Antibody variants against an archaeal ArsR-type helix-turn-helix protein

The site on this archaeal HTH arsR-type domain-containing protein posed a problem of mixed chemistry. Acidic and basic side chains lay among leucines, aromatic rings and exposed backbone, spread over helices, strands and loops. An antibody Fv had to cover nonpolar surface while leaving the neighbouring charges either paired or open to water.

Target sequence: MLTLSFSTLPELARLLSLLGNEQRLAVLGAITVEEKYAREIAEELGISRPLAAIYLRQLEKLGLAEGASLTSDEPPYLRRYYRAVPFEVVLNLDVITSLKRSKDETG

Starting Fv: VH: QVQLVQSGAEVKKPGSSVKVSCKASGGSFSDYFIHWVRQAPGQGLEYLGYIPTEYGITNYNEKFKGRVTITADKSTSTAYMELSSLRSEDTAVYYCARSPIGGPGGYLDYWGQGTMVTVSS VL: DVVMTQSPLSLPVTLGQPASISCRSSQSLLGSFGSNYLYWFQQRPGQSPRRLIYKASDRASGVPDRFSGSGSGTDFTLKISRVEAEDVGVYYCMQSVKMPLTFGQGTKLEIK

The predicted pose of the binder on its target:
């Protein structure tokens, strides 16, 4: 299991901003139990495939989802599937008060 | 082609800290993660954690939480690993390695040359 | 954490002969779509690790075809069909089904 960590308040704020999107959280929830194709995720959530792809790419860049390709002899010949990368975040007042306001600040 | 070049060897006293750099070249720095792995002399490989370079949100192995800090600087395409409260058992070669986002192979496709950190009293 | 167990830990081999290294995981590495989250790395003396195999059986770019990986679930094998002098080193399996990434103990391949 991964534990997400931060050294500054801007880093924490950035994570919370990225996770504070209902549809992006729903995408992550859709792949928590099992791997899925992007099309399946889009159908489950009632969103377009391009929008699901955007959310999945954002989660990949965060390291919270992992995509891979699977080839086939039948159309579609190349499909991408996704899985969640398990993680934990601890957020409380002790965490907030212990973080630096910027990378250049010294206490 | 993709290259990961690490900072030079370091000799440290117990209780101090070390910061190892890993400069990436080739490809876009924001399109992959930097991982840190160490190897004590004559021993196997031990995973420390990784940083997704686009957002800078770090992920640590629980074993090292509280002592390890992993950061990245997008402007210089450089990742850093800092280990504090050093002990003799932290003597090891420290490697950076990458995994491309969305690539077919998954993890650790290119490795840095390694940085020897020696902790001696 | 997923425990990875290799055997043998020491493997002396005659040049030109085959070699086989076993890796066992404490839980299945098999995904829903049939991919195994299993990797093999080679570390030559004095060098960084080099990825040989991903997805249990897919060779990384530039890896000779004398290297092959097989297995599924919890039992995996790396084979070298004809050992060459340059194959001397330590071989590690690794899993990515769960974080943290974990490695086997390593198998030291030597020419006898």
């Amino acid at each position: 299991m991964l534990t997400l960590s931060f050294s500054t308040l801007p880093e924490l704020a950035r994570l919370l901003s990225l996770l504070g999107n209902e549809q992006r959280l729903a995408v992550l929830g859709a792949i928590t139990v099992e791997e899925k194709y992007a099309r399946e995720i889009a159908e489950e959530l009632g969103i377009s495939r391009p929008l699901a792809a955007i959310y999945l790419r954002q989660l990949e860049k965060l390291g919270l989802a992992e995509g891979a390709s699977l080839t086939s002899d039948e159309p579609p010949y190349l499909r991408r599937y996704y899985r969640a990368v398990p993680f934990e975040v601890v957020l409380n007042l002790d965490v907030i008060t212990s973080l630096k306001r910027s990378k250049d600040e010294t206490g | 082609q993709v290259q990961l070049v690490q900072s030079g060897a370091e000799v440290k006293k117990p209780g101090s800290s070390v910061k190892v750099s890993c400069k990436a070249s080739g490809g876009s720095f924001s399109d992959y993660f930097i991982h840190w792995v160490r190897q004590a002399p004559g021993q196997g490989l031990e995973y420390l954690g990784y940083i997704p370079t686009e957002y800078g949100i770090t992920n640590y192995n629980e074993k090292f939480k509280g002592r390890v800090t992993i950061t990245a600087d997008k402007s210089t395409s450089t990742a850093y690993m800092e280990l504090s409260s050093l002990r003799s058992e932290d003597t090891a070669v420290y490697y950076c390695a990458r995994s491309p986002i969305g690539g077919p192979g998954g993890y650790l496709d290119y490795w840095g040359q390694g940085t020897m950190v020696t902790v001696s009293s | 954490d997923v425990v990875m167990t290799q055997s043998p830990l020491s493997l002396p081999v005659t040049l030109g002969q085959p070699a086989s290294i076993s890796c066992r995981s404490s839980q299945s590495l098999l995904g829903s779509f049939g991919s195994n989250y299993l990797y093999w790395f080679q570390q030559r003396p004095g060098q960084s690790p080099r990825r040989l195999i991903y997805k249990a059986s897919d060779r990384a770019s530039g890896v000779p075809d004398r290297f092959s990986g097989s297995g599924s679930g919890t039992d995996f094998t790396l084979k070298i069909s004809r050992v060459e002098a340059e194959d001397v080193g330590v071989y590690y399996c690794m899993q990515s089904v769960k974080m943290p990434l974990t490695f086997g103990q390593g198998t030291k391949l030597e020419i006898k």

Residues are numbered sequentially along each chain, and antibody residues are marked heavy or light. All structures and changes in binding were computed, and none was checked by experiment. Each step was made from, and compared with, the best design up to that point, called the parent.

Step 1. Arginine in place of light Tyr37, with isoleucine in place of light Met99, was predicted to be advantageous. The tyrosine had hydrogen-bonded to target Glu35 and rested against Arg83; in a shifted pose, the arginine formed a salt bridge with target Glu66. Light residue 99 stayed against target Leu2 but lost a backbone hydrogen bond to Met1, while heavy Gly102 gained one to target Gly67. The new polar pairings may have helped, although neither mutation was tested alone. This variant became the parent.

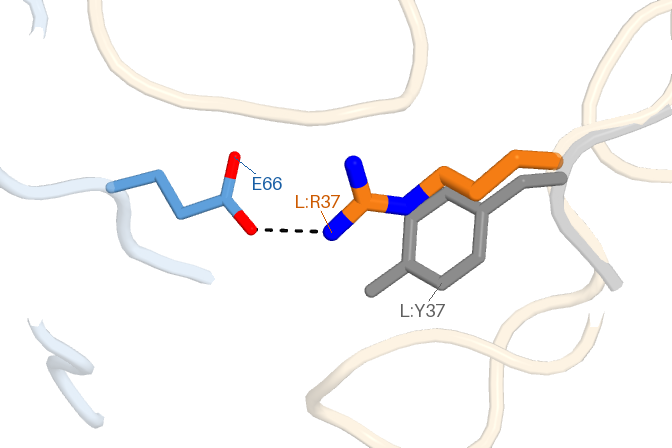
Arginine (orange) in place of light Tyr37 (gray) beside target Glu66 (blue), with the old binder laid onto the new pose. In every panel, a dashed line is a polar contact in that particular model; the text follows the consensus of the predictions, so the two can differ.

Step 2. Aspartate in place of heavy Tyr55 and threonine in place of heavy Gly102 were together predicted to be severely damaging. No reliable pose emerged. The tyrosine had covered target Arg14, Leu18, Lys61 and Leu62, and the glycine backbone had hydrogen-bonded to target Gly67 and Arg80. A short carboxylate probably suited the leucines poorly, and a branched side chain may have disturbed the glycine's close approach.

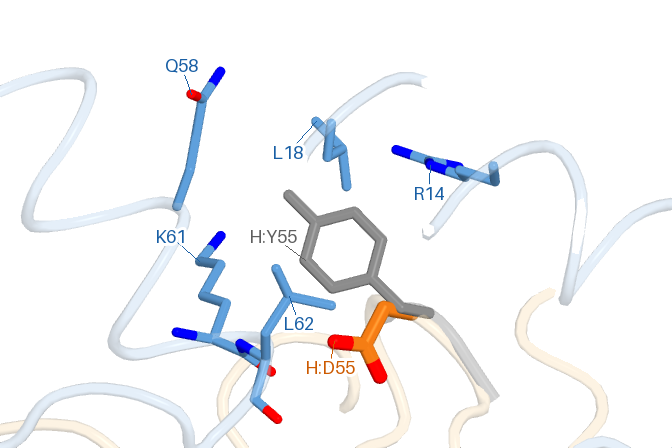
Aspartate in place of heavy Tyr55, overlaid on the parent's pose, with target Arg14, Leu18, Lys61 and Leu62.

Step 3. Arginine in place of heavy Gly103 was predicted to be tolerated, with no clear change. The glycine had only brushed target Glu66 and Gly67, and the arginine merely grazed Gly67. Other antibody residues gained contacts with target Glu66, but the added charge found no salt bridge, which may explain the lack of benefit. The parent was kept.

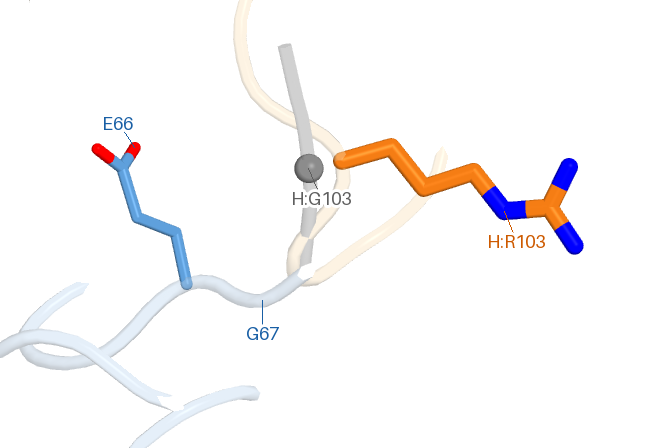
Arginine in place of heavy Gly103, near target Glu66 and Gly67.

Step 4. Isoleucine in place of heavy Phe33 was also tolerated in the prediction, coming out about level with the parent. The ring had lain against target Gly63, whereas isoleucine scarcely reached Glu60. The pose shifted, losing the bond between heavy Gly102 and target Gly67 but adding contacts with target Leu2, Leu62 and Arg80. Gains and losses seemingly cancelled, and the mutation was not carried forward.

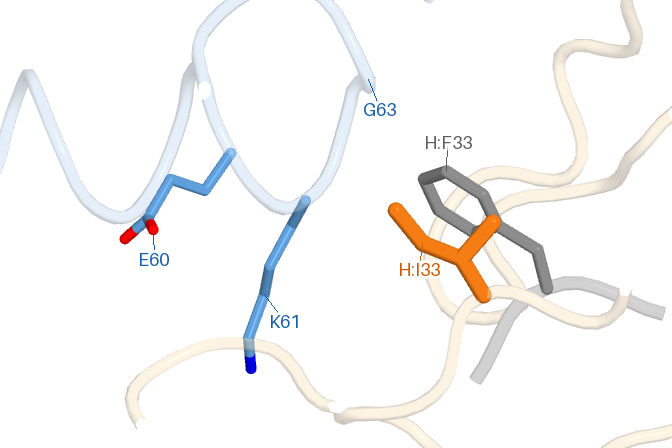
Isoleucine in place of heavy Phe33, with target Glu60, Lys61 and Gly63.

Step 5. Pairing isoleucine in place of heavy Tyr55 with tyrosine in place of heavy Gly56 was predicted to be damaging. Isoleucine still met target Arg14, Leu18 and Leu62 but no longer covered Lys61. The new tyrosine, like the glycine, only skimmed target Glu11. The cost could have come from shorter reach at heavy position 55 or from losing glycine's backbone freedom next door.

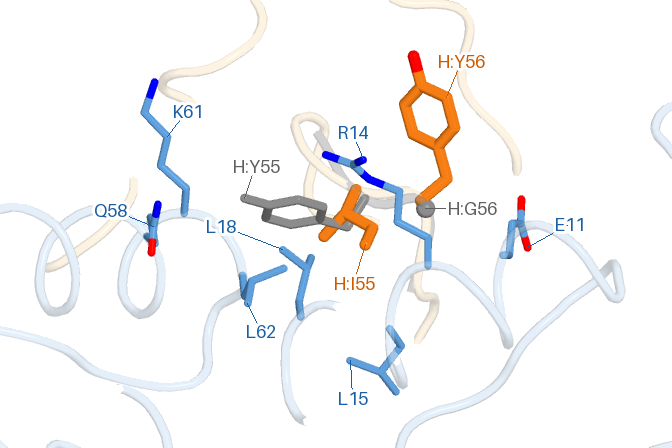
Isoleucine in place of heavy Tyr55 and tyrosine in place of heavy Gly56, with target Glu11, Arg14, Leu18, Lys61 and Leu62.

Step 6. With valine in place of heavy Tyr50 and proline in place of heavy Ile57, the predicted effect was severely damaging. The complex could not be modelled with confidence. In the parent, the isoleucine had nestled among target Leu4, Phe6, Glu11 and Leu15, while the tyrosine lightly touched Leu2. Proline may have distorted the local backbone, and the smaller valine may have left the loop less well supported.

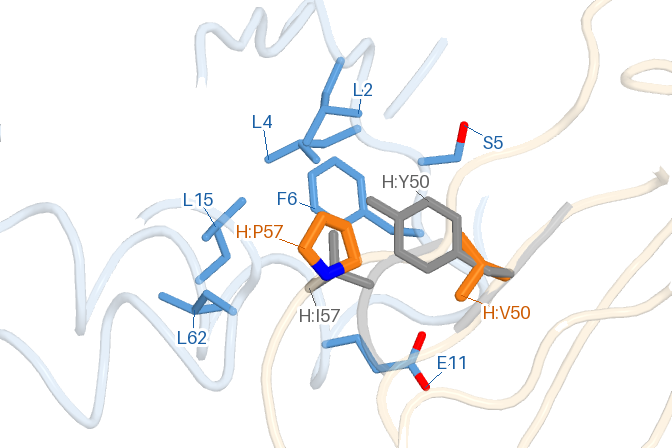
Valine in place of heavy Tyr50 and proline in place of heavy Ile57, overlaid on the parent's pose, with target Leu2, Leu4, Phe6 and Leu15.

Step 7. Valine in place of heavy Gly103, combined with methionine in place of light Phe33, was predicted to be highly damaging and gave no trustworthy pose. The phenylalanine had contacted target Glu35, Glu66 to Ala68, and Tyr81 to Arg83, with its backbone hydrogen-bonded to Glu35. Flexible methionine may have filled that space less well than a flat ring. Heavy position 103 had accepted arginine, but harm from the branched valine could not be excluded.

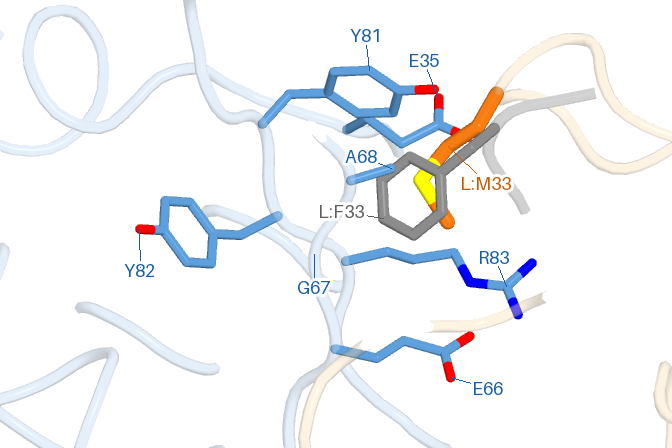
Methionine in place of light Phe33, among target Glu35, Glu66, Tyr81 and Arg83.

Step 8. Tyrosine in place of heavy Pro52 and tryptophan in place of light Phe33 made another pair predicted to be severely damaging. The model settled on no dependable arrangement. Proline had made only glancing contact with target Lys61 and Leu62, but may have shaped its loop. Tryptophan preserved aromatic character, yet was possibly too large for the space between target Glu66 and Tyr81. Either mutation could have been responsible.

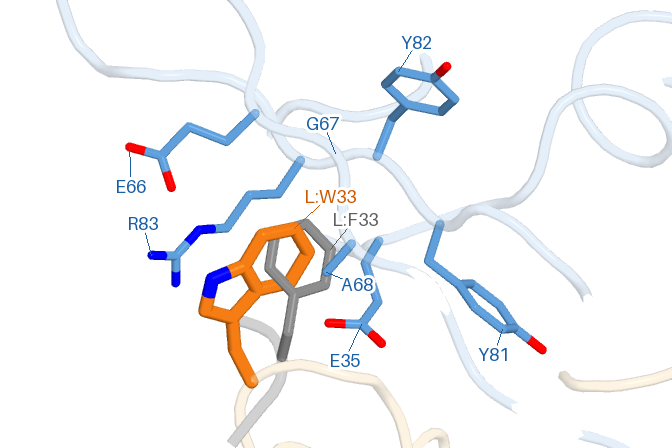
Tryptophan in place of light Phe33, among target Glu35, Glu66, Tyr81 and Arg83.

Step 9. Asparagine in place of both heavy Ser30 and heavy Gly102 was predicted to be damaging. Position 30 lost a faint contact with target Lys61. Position 102 lost its backbone hydrogen bonds to target Gly67 and Arg80, and only brushed Glu60 and Arg80. As the pose moved, light Phe33 also left target Glu66 and Gly67. A side chain at heavy position 102 plausibly hindered the loop's approach, though its effect was not isolated.

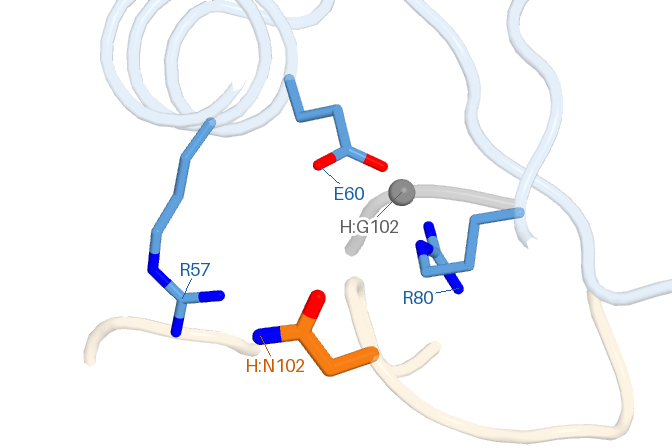
Asparagine in place of heavy Gly102 near target Arg57, Glu60 and Arg80, with the old binder laid onto the new pose.

Step 10. Glutamate in place of heavy Tyr55, alongside proline in place of light Phe33, was predicted to be very damaging. No credible pose was found. Both mutations removed well-surrounded rings, one from the target patch around Leu18 and Leu62 and the other from beside target Tyr81. Presumably an acid and a compact, rigid proline could not together replace that nonpolar coverage.

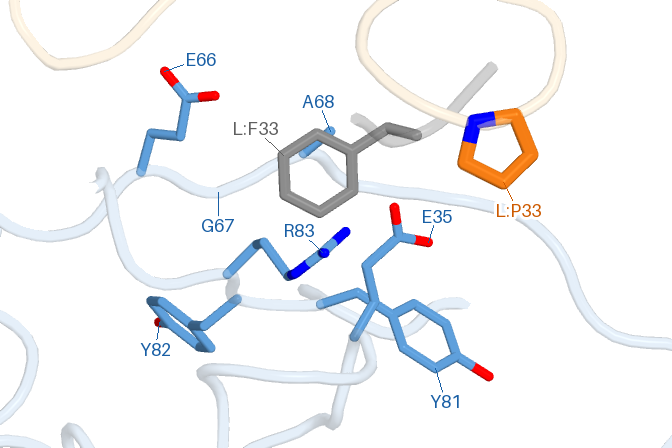
Proline in place of light Phe33, overlaid on the parent's pose, with target Glu35, Glu66, Tyr81 and Arg83.

Step 11. On its own, isoleucine in place of heavy Tyr50 was predicted to be severely damaging. The tyrosine had hardly touched target Leu2 and the isoleucine made no lasting contact, so direct interactions did not explain so large a loss. The pose shifted, and hydrogen bonds from heavy Gly102 to target Gly67 and from light Phe33 to target Glu35 disappeared. The ring may have braced the antibody's binding surface, which would also fit the valine result in step 6.

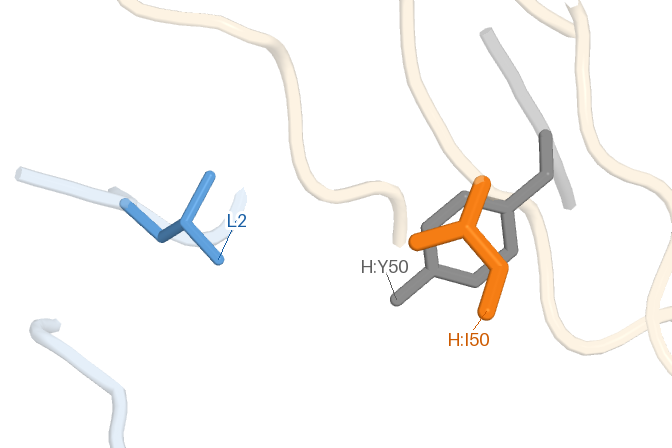
Isoleucine in place of heavy Tyr50, with target Leu2.

Step 12. Tyrosine in place of heavy Phe33 plus valine in place of light Ser32 was predicted to be highly damaging, leaving the pose uncertain. The phenylalanine had rested on target Gly63 and the serine on target Arg83. Both replacements added bulk, so crowding was a possible cause. Isoleucine had been tolerated at heavy position 33, but that said little about a longer ring bearing a hydroxyl.

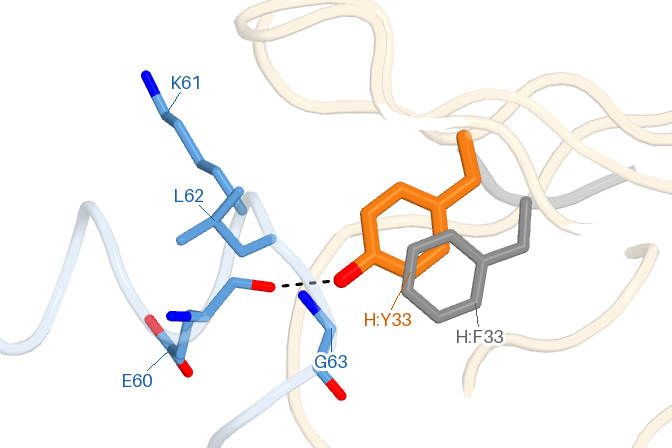
Tyrosine in place of heavy Phe33, beside target Glu60, Lys61, Leu62 and Gly63.

Step 13. For glutamate in place of heavy Asp31 and histidine in place of light Phe33, the predicted effect was damaging. In a shifted pose, the acid's salt bridge moved from target Lys61 to Arg57. Histidine lay against target Glu35, Tyr37 and Tyr81, giving up the backbone hydrogen bond to Glu35 and most of phenylalanine's packing. Since a salt bridge survived, the smaller, more polar ring seemed the likelier cause, though the pair was not separated.

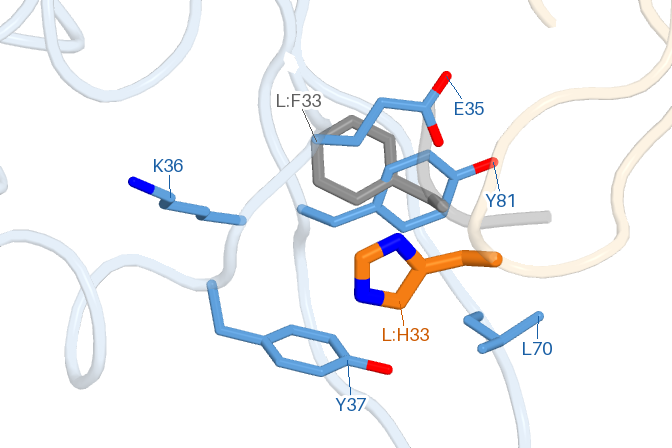
Histidine in place of light Phe33 near target Glu35, Tyr37 and Tyr81, with the old binder laid onto the new pose.

Step 14. Valine in place of heavy Ile101 was predicted to be advantageous. Isoleucine had leaned on target Lys61 alone, whereas valine met Arg57, Glu60 and Lys61. Long charged side chains have nonpolar stems, and a residue shorter by one carbon probably sat more snugly among them on this face of the helix. The variant became the new parent.

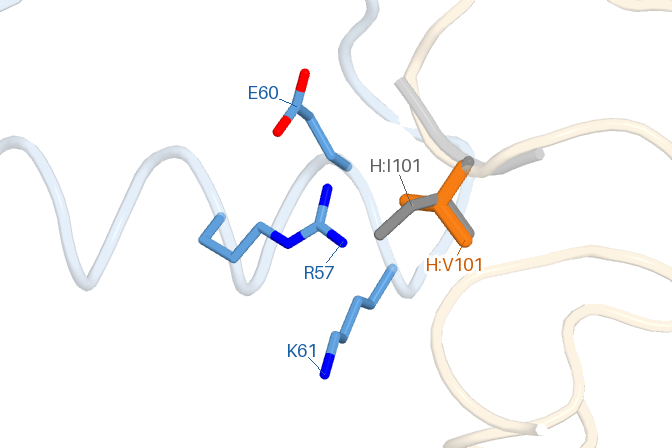
Valine in place of heavy Ile101, with target Arg57, Glu60 and Lys61.

Step 15. Phenylalanine in place of heavy Gly106, leucine in place of light Ser35, tyrosine in place of light Arg37 and methionine in place of light Ile99 were jointly predicted to be advantageous. The last two reversed step 1, but the restored tyrosine now packed against and hydrogen-bonded to target Glu66, which also gained a bond from the heavy Gly105 backbone. That acid apparently did not require a salt bridge. The leucine grazed target Ala68, the methionine grazed Leu2, and the phenylalanine made no steady target contact, so credit could not be assigned. All four mutations were carried forward.

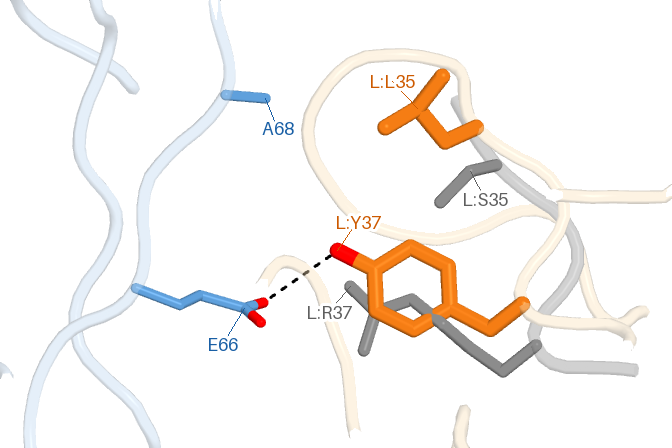
Tyrosine in place of light Arg37 and leucine in place of light Ser35, with target Glu66 and Ala68.

Step 16. Asparagine in place of heavy Ile57, with glycine in place of light Ser32, was predicted to be advantageous. Isoleucine's contacts with target Leu4 and Leu15 gave way to packing against Phe6 and a hydrogen bond to the Leu62 backbone. Serine had rested on target Arg83, while glycine only skimmed it and Glu35. The amide's bond may have outweighed the lost nonpolar contact, or glycine may have relaxed the light-chain loop. Both mutations were kept.

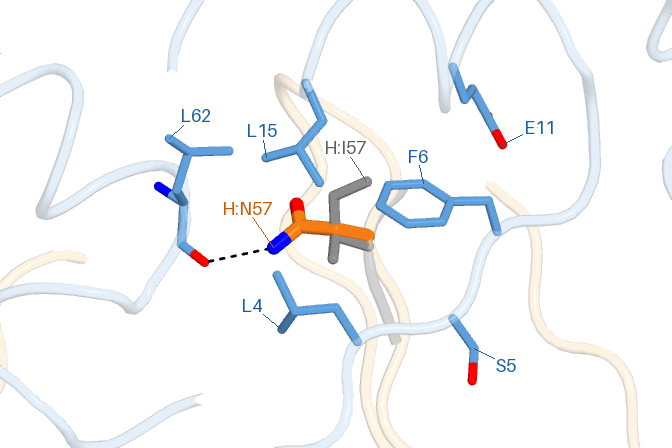
Asparagine in place of heavy Ile57, with target Leu4, Phe6, Leu15 and Leu62.

The step 16 variant was the best overall, with a confidently modelled interface and predicted binding far better than the start's. It differed from the start in carrying heavy Asn57, Val101 and Phe106, and light Gly32 and Leu35.

Final Fv: VH: QVQLVQSGAEVKKPGSSVKVSCKASGGSFSDYFIHWVRQAPGQGLEYLGYIPTEYGNTNYNEKFKGRVTITADKSTSTAYMELSSLRSEDTAVYYCARSPVGGPGFYLDYWGQGTMVTVSS VL: DVVMTQSPLSLPVTLGQPASISCRSSQSLLGGFGLNYLYWFQQRPGQSPRRLIYKASDRASGVPDRFSGSGSGTDFTLKISRVEAEDVGVYYCMQSVKMPLTFGQGTKLEIK

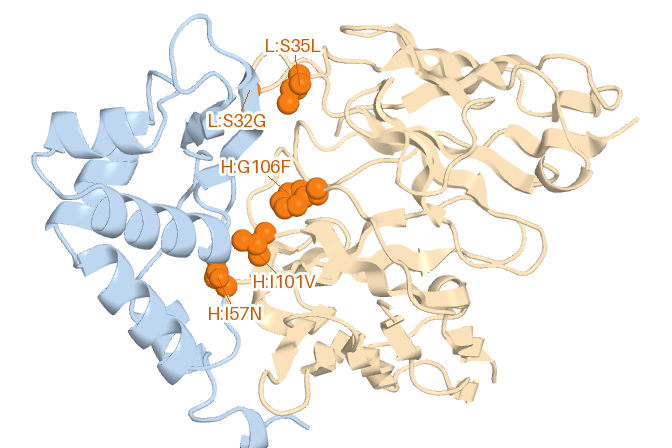
The final complex, with the target pale blue, the antibody pale orange and side chains that differ from the start as orange spheres.

The predictions favored two aromatic anchors: light Phe33 between target Glu35, Glu66 and Tyr81, and heavy Tyr55 across target Arg14, Leu18, Lys61 and Leu62. Every variant replacing either fared worse, although each also carried a second mutation. Against the target helix bearing Arg57 and Lys61, the favored design combined an acid at heavy position 31 with a compact nonpolar valine at heavy position 101.

The predictions also favored designs that paired the target's polar groups. Heavy Gly102 brought its backbone to target Gly67 and Arg80, a hydrogen-bond donor at light position 37 met target Glu66, and heavy Asn57, Thr58 and Asn59 bonded to target backbone at Leu62, Ser5 and Thr3, respectively.

The clearest change to avoid was a branched aliphatic residue in place of heavy Tyr50, despite that ring's sparse contact. Paired mutations argued less firmly against acids at heavy position 55, proline at heavy position 57, side chains at heavy position 102, and added bulk at light positions 32 and 33.